Q: The target is a tetratricopeptide repeat protein from Enterococcus, possibly just one domain: MDKYLLNSTYIPLLISAKSCLEKRDFYLANKKILSAIHACFDRPEAYNLLGICYELQGKRKEAIKYFRISYFYDQSFVPASVNLQRIIENINKEIDFGI
The starting design is a 78-residue minibinder: MSPAERDFYRRFRRFANQTLKILFGVTEEEVEELLRLVKENSEKLLEALERLKSGSEDPVAKAILQIPIDDYRRVLAQ

The predicted pose of the binder on its target:
């Protein structure tokens, strides 16, 4: 991935999406996350946020799909494995936004 | 392949193995066929991807699949 695109577009969109999720603005969060995927469709961070977006809406099956996608892009990306373990095993841990 | 095409192939291989399998139920055999088409027949690849997209009723999954479709078209236009 282009280092300029990562720093100028992808990461700022993730930060903005996290803020939207914290405010429960799921429509705007979704748009920011899709824009991040548009910038870089083969990185784990945006899919992790999309999983969180679905989880906060009570859509557990969809959330698991996106946490799995995030995990498989990079098995060393701890936030996705934490969130997957938490939601599948019903472990009482905080959501890991990964940013 | 050109450097741009090789870069797309690397990114698309990851996408197909991770995202397409999970969101569209694409099998391992189907992934290998799509990867072959990147190298051998771009028109057939685009047709296959558009068919996968049109077969889905999930607007988020469709929007995600549209991204590599558009990216590949841009790579081919270079």
């Amino acid at each position: 991935m282009d280092k300029y695109l990562l720093n100028s577009t992808y990461i700022p969109l993730l930060i903005s999406a996290k803020s939207c999720l914290e405010k429960r603005d799921f429509y705007l969060a979704n748009k920011k996350i899709l824009s991040a995927i548009h910038a870089c469709f083969d990185r784990p961070e945006a899919y992790n946020l999309l999983g969180i977006c679905y989880e906060l809406q009570g859509k557990r099956k969809e959330a698991i799909k996106y946490f799995r996608i995030s995990y498989f892009y990079d098995q060393s990306f701890v936030p996705a494995s934490v969130n997957l373990q938490r939601i599948i095993e019903n472990i009482n841990k905080e959501i890991d936004f990964g940013i | 392949m050109s450097p741009a095409e090789r870069d797309f192939y690397r990114r698309f291989r990851r996408f197909a193995n991770q995202t397409l399998k999970i969101l569209f139920g694409v099998t391992e055999e189907e992934v290998e066929e799509l990867l072959r088409l990147v190298k051998e027949n771009s028109e057939k690849l685009l047709e296959a991807l558009e068919r996968l997209k049109s077969g889905s009723e999930d607007p988020v999954a469709k929007a995600i699949l549209q991204i590599p479709i558009d990216d590949y078209r841009r790579v081919l236009a270079q």
How does it sit?

A: Every structure and binding effect here is a computational prediction, with no experimental measurement behind it. On binder helix 1, R11, R14 and F15 gather around target loop residues F41 and D42, while Q18, T19, I22 and L23 cover the target helix from K65 to Y73. On helix 4, I64, I67 and P68 span the target surface from L34 to F41.

Q: The first trial combines R14M, I22T and I64W. R14 forms a salt bridge with target D42 and hydrogen-bonds to the backbone of D42 and Y73. I22 lies against target K65, R68, I69 and F72, and I64 against L34, I37 and Y66. Which way does binding move?

A: Far downward in the prediction, with no reliable pose. Lost charge, a smaller side chain and added bulk could each contribute. The starting design remains the parent, the best so far, on which each trial builds.

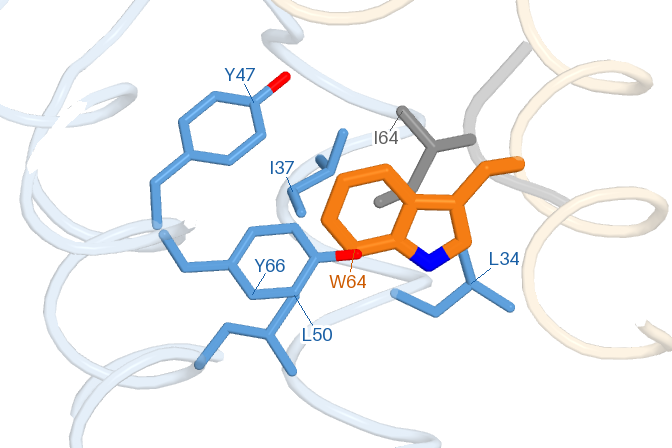
I64W near target L34, I37 and Y66, with the old side chain gray, the new one orange and target residues blue. In every panel, a dashed line is a polar contact in that particular model; some don't hold up in repeat predictions, and the text doesn't count them.

Q: Next come F12E, R14N and I64T, where F12 only grazes target F41. How would you characterise the bound state?

A: It is predicted to be greatly destabilised, again without a dependable pose. Asparagine cannot replace arginine's salt bridge, and threonine offers less nonpolar surface, but the causes cannot be separated.

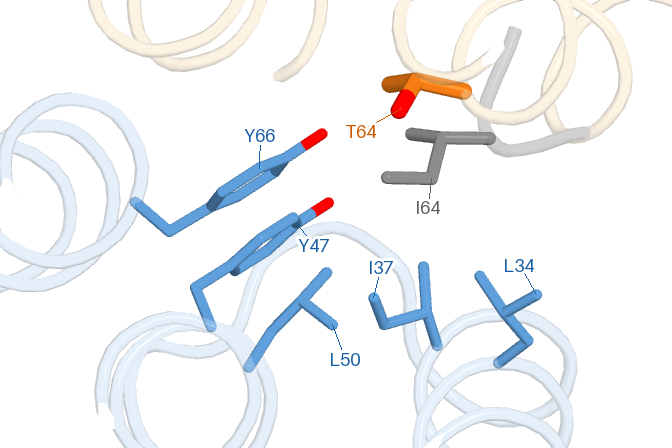
I64T laid onto the parent's pose, near target L34, I37 and Y66.

Q: Identify the impact of R14H, A63W and I64M on binding strength. A63 just brushes target L34.

A: Predicted strength decreases sharply, and the binder cannot be placed with confidence. These trials all replace both R14 and I64, so one or both probably matter.

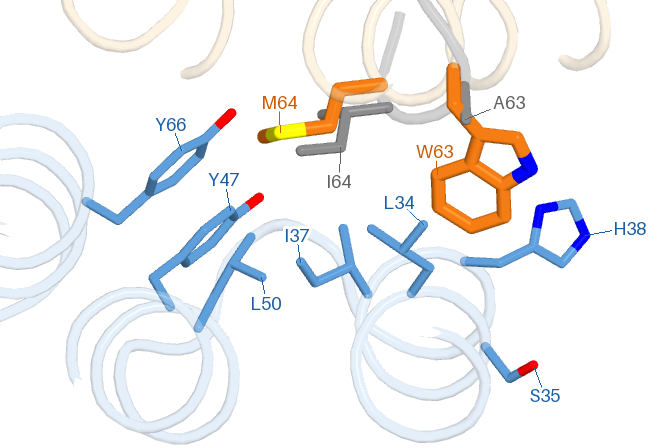
I64M and A63W near target L34, I37, H38 and Y66.

Q: V60 lightly meets target N30, L34, L50, Y54 and Y66. Should I expect V60T to leave binding intact, or change it?

A: Expect it roughly intact, so the parent stays. T60 hydrogen-bonds to target N30 and Y54 and rests against L50, while binder A63 settles against L34. The new bonds may only repay the cost of taking a hydroxyl out of water.

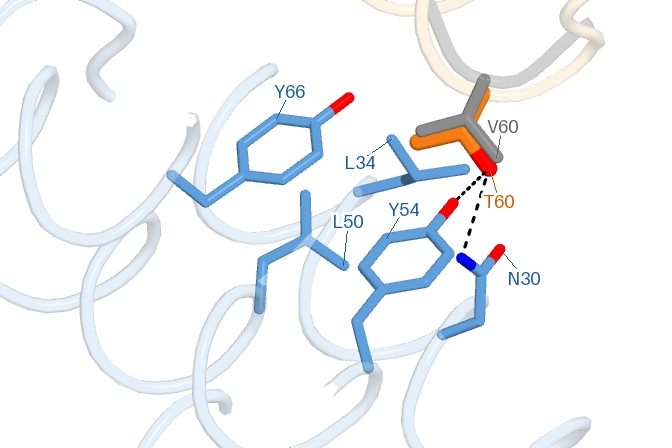
V60T among target N30, L50 and Y54.

Q: Predict the outcome of F12S, F15Y and I22V on complex formation. F15 leans on target F41.

A: It is predicted to be strongly disfavoured. Y15 still meets target F41, but S12 has no lasting contact and V22 loses R68. Binder I67 and P68 also leave F41, so looser packing there may contribute.

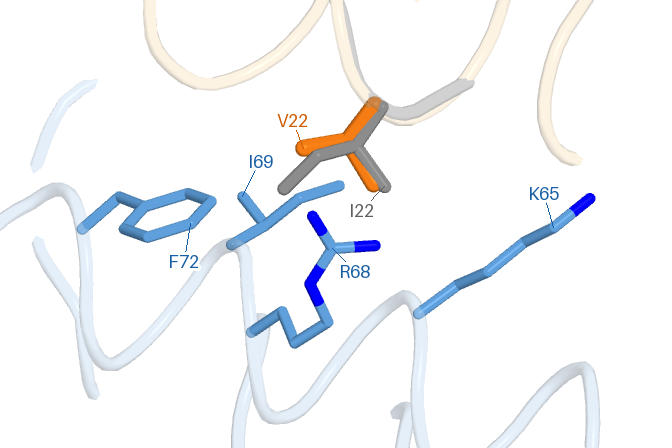
I22V beside target K65, R68, I69 and F72.

Q: R11 lies against target F41 and D42. In which direction does R11L push binding?

A: Nowhere much in the prediction, and it is not kept. L11 retains target F41, though binder R14 loses its bond to the D42 backbone and P68 leaves F41. Leucine can apparently stand in for arginine's nonpolar stem.

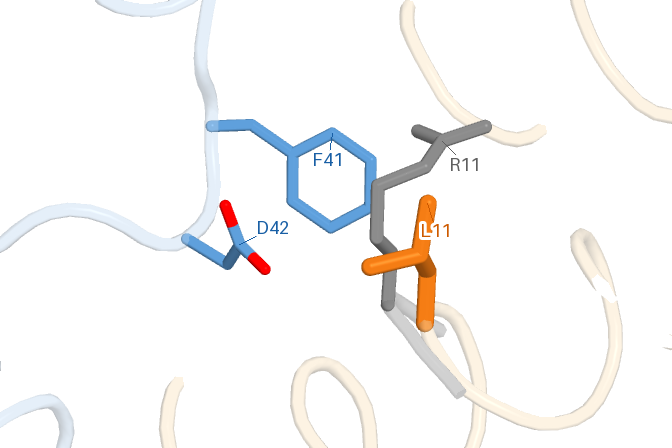
R11L beside target F41 and D42.

Q: D71 skims target F41. What does D71R do to the bound state?

A: It is predicted to be stabilised, and this becomes the parent. R71 lies against target F41 and hydrogen-bonds to the H38 backbone, while binder R11 gains a salt bridge with D42. Arginine probably suits this spot because its long stem covers the ring and its tip donates a bond that aspartate cannot.

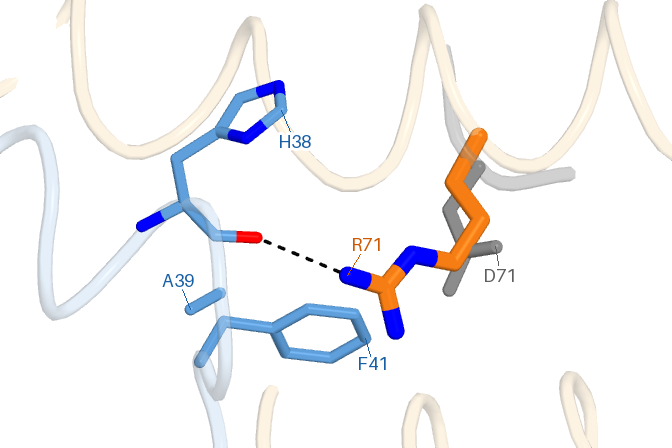
D71R near target H38, A39 and F41.

Q: R11 now touches target M1, F41 and D42, F15 meets F41, and T19 hydrogen-bonds to Y73. How do R11H, F15M and T19Y affect binding strength?

A: Predicted strength falls steeply. H11 keeps only target F41, M15 scarcely reaches it, and Y19 trades the Y73 bond for contact with I69. Binder I67 and P68 lose F41 too, again suggesting that this ring needs covering.

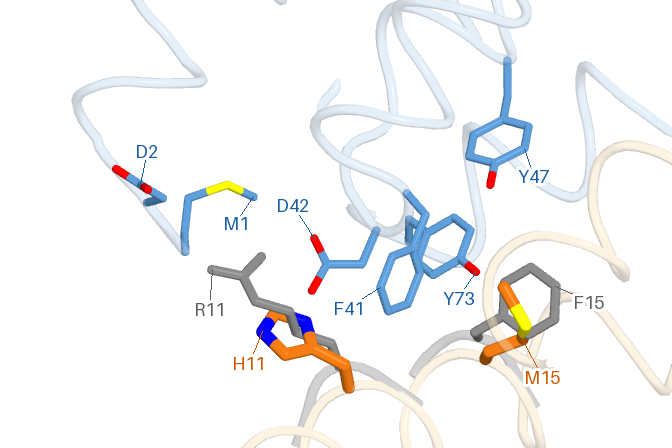
R11H and F15M near target F41, D42 and Y73.

Q: L23 sits against target Y66 and I69. Should I expect L23E to change binding?

A: Yes, much for the worse in the prediction. E23 gains a salt bridge with target K65 and a hydrogen bond to Y66, but loses I69, and binder D7 ends up near the like-charged target D2. The new bonds probably cannot pay for putting a charge on a nonpolar patch.

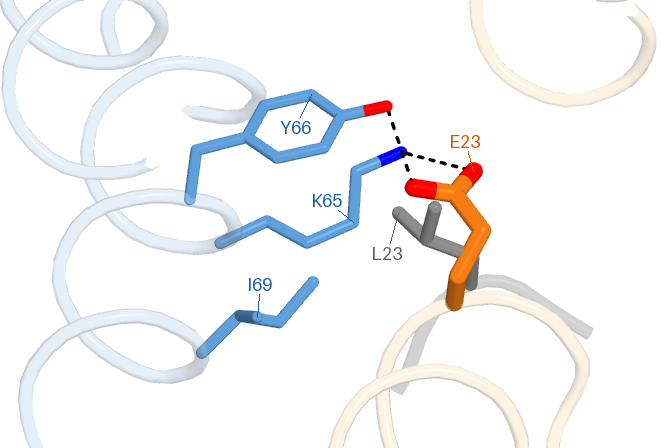
L23E beside target K65, Y66 and I69.

Q: D58, in a binder loop, has no persistent target contact. What does D58V mean for complex formation?

A: It is predicted to be disfavoured. V58 makes no lasting contact either, so the contacts do not explain this.

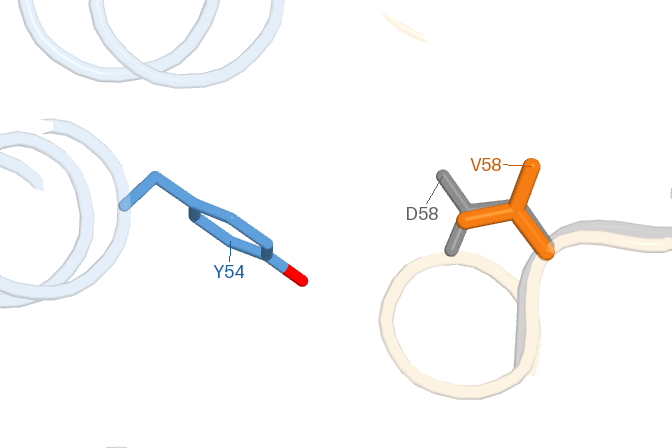
D58V, shown with target Y54.

Q: A61 grazes target Y66. Where does A61F push binding?

A: Far downward, by prediction. F61 finds no stable contact and the pose shifts: binder R11 loses target F41 and D42, while L23 moves onto F72 and Y73. The ring likely does not fit in the original arrangement.

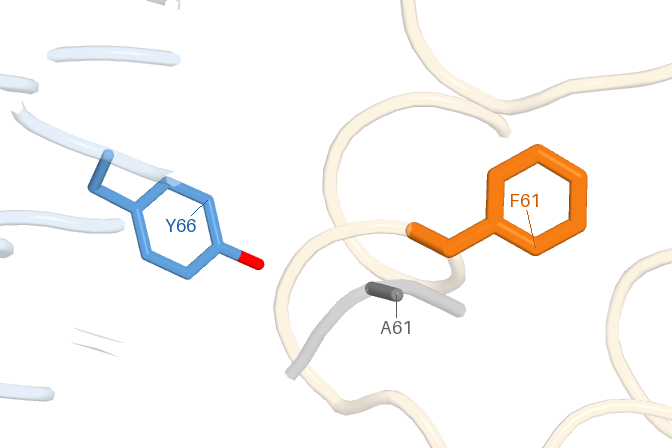
A61F near target Y66.

Q: Q18 rests on target F72 and Y73, with I22 and L23 further along the same target helix. Characterise the bound state with Q18H, I22L and L23Q.

A: It is predicted to be destabilised. H18 adds a hydrogen bond to the target F72 backbone, but L22 loses K65, and Q23 swaps its packing for a bond to Y66. A polar residue at 23 is a plausible cause, given L23E, though it is not isolated here.

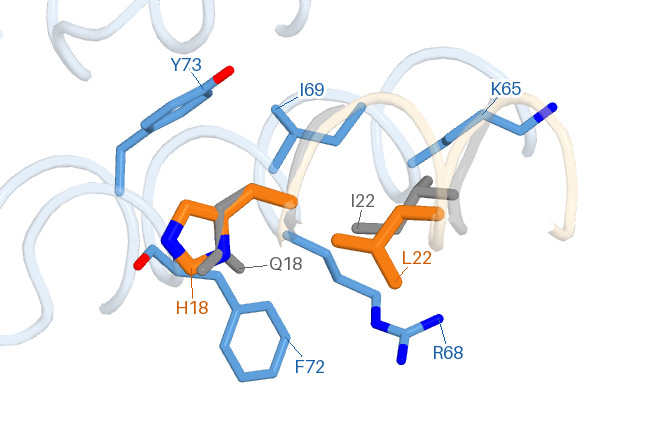
I22L and Q18H along target R68, I69, F72 and Y73.

Q: Identify the impact of E40N, D58S and V60T. Neither E40 nor D58 holds the target, and V60 touches it only lightly.

A: Predicted binding strength is essentially unaffected, so the parent stays. N40 and S58 make no lasting contact, and T60 again bonds to target N30 and Y54. Unlike valine, serine seems tolerated at 58, perhaps because a small polar residue suits the loop.

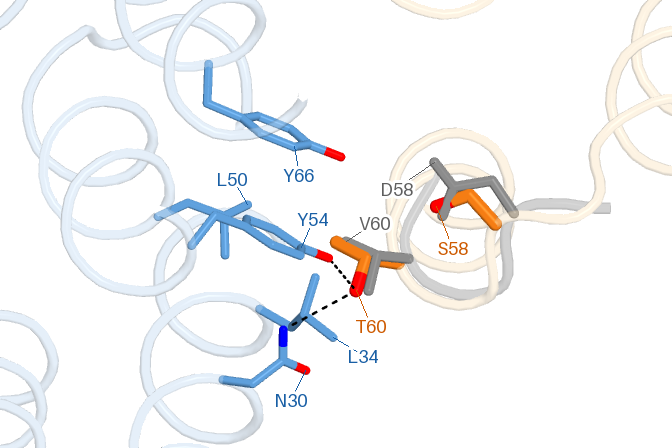
V60T and D58S, with target N30, L50 and Y54.

Q: R11, F12 and F15 all border target F41. Would R11K, F12W and F15H leave binding intact?

A: No, it is predicted to get far worse, with no trustworthy pose. Every trial replacing F15 has fared badly, which suggests its ring matters, but it never changes alone.

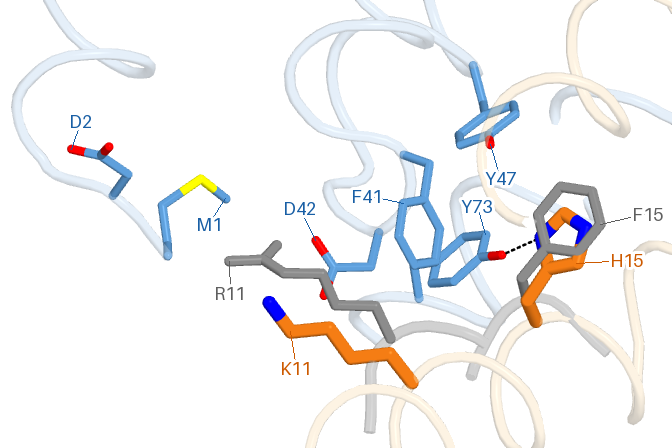
R11K and F15H near target F41, D42 and Y73.

Q: Predict the outcome of Q18I with D58S and V60T. The parent still has Q18 against target F72 and Y73.

A: Complex formation is predicted to be favoured, and all three mutations enter the parent. I18 keeps both target rings and adds I69, while T60 bonds as before. Since D58S and V60T made little difference alongside E40N, the likely source is Q18I, a nonpolar side chain on a nonpolar patch.

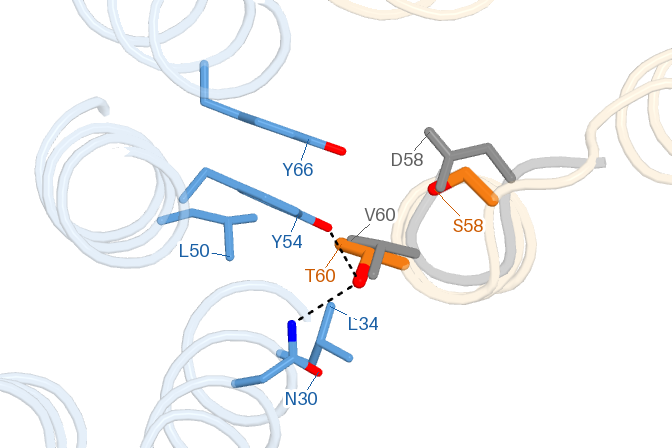
V60T and D58S, with target N30, L34, L50 and Y54.

Q: With I18 against target I69, F72 and Y73, which way does I18V push binding?

A: Predicted binding stays about level, and the parent keeps isoleucine. V18 reaches the same residues, although binder I22 loses F72. The smaller branched side chain seems sufficient.

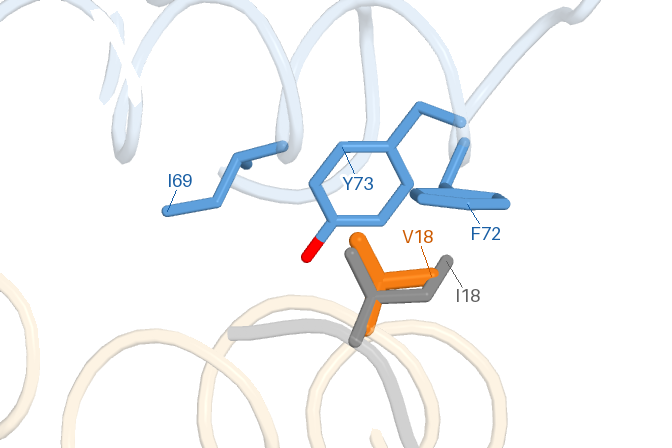
I18V against target I69, F72 and Y73.

Q: L23 now meets target K65, Y66 and I69; I64 meets L34, I37 and Y66; I67 meets I37, H38 and F41. What do L23I, I64L and I67V do to the bound state?

A: It is predicted to be essentially unaltered, and the parent stays. Each new residue keeps the same partners, and binder D70 gains a hydrogen bond to target H38. These sites apparently accept similar branched, nonpolar shapes.

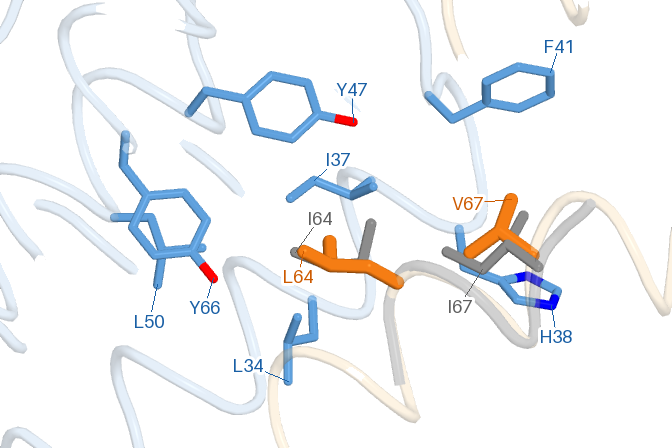
I64L and I67V near target L34, I37, H38, F41 and Y66.

Q: Which design is best overall?

A: The one carrying Q18I, D58S, V60T and D71R, predicted to bind far better than the start: MSPAERDFYRRFRRFANITLKILFGVTEEEVEELLRLVKENSEKLLEALERLKSGSESPTAKAILQIPIDRYRRVLAQ

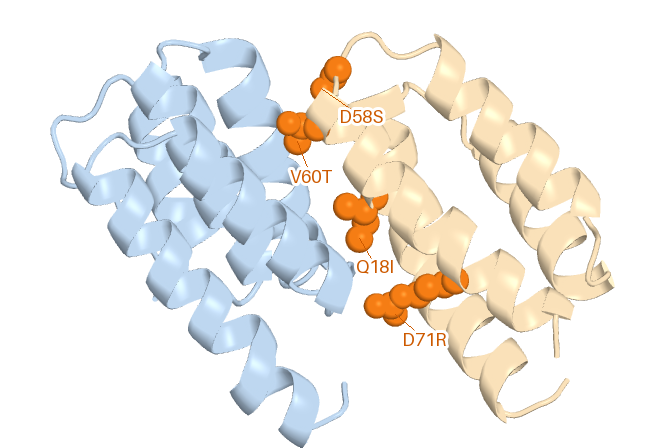
The final complex, with the target pale blue, the binder pale orange and side chains that differ from the start as orange spheres.

Q: What does this target want from a binder?

A: The predictions favour branched nonpolar side chains at binder positions 18, 22 and 23, over target I69 and its aromatic neighbours, and at 64 and 67, along target L34 to F41. They favour covering target F41 with F15, R71 and arginine or leucine at 11, with R71 also bonding to the H38 backbone. R14 at target D42 and T19 at Y73 look worth keeping, as does I22 itself, though none was changed alone. Position 60 takes valine or threonine. The predictions disfavour a charge or probably any polar group at 23, a bulky ring at 61, valine at 58, and replacing R14 and I64 together.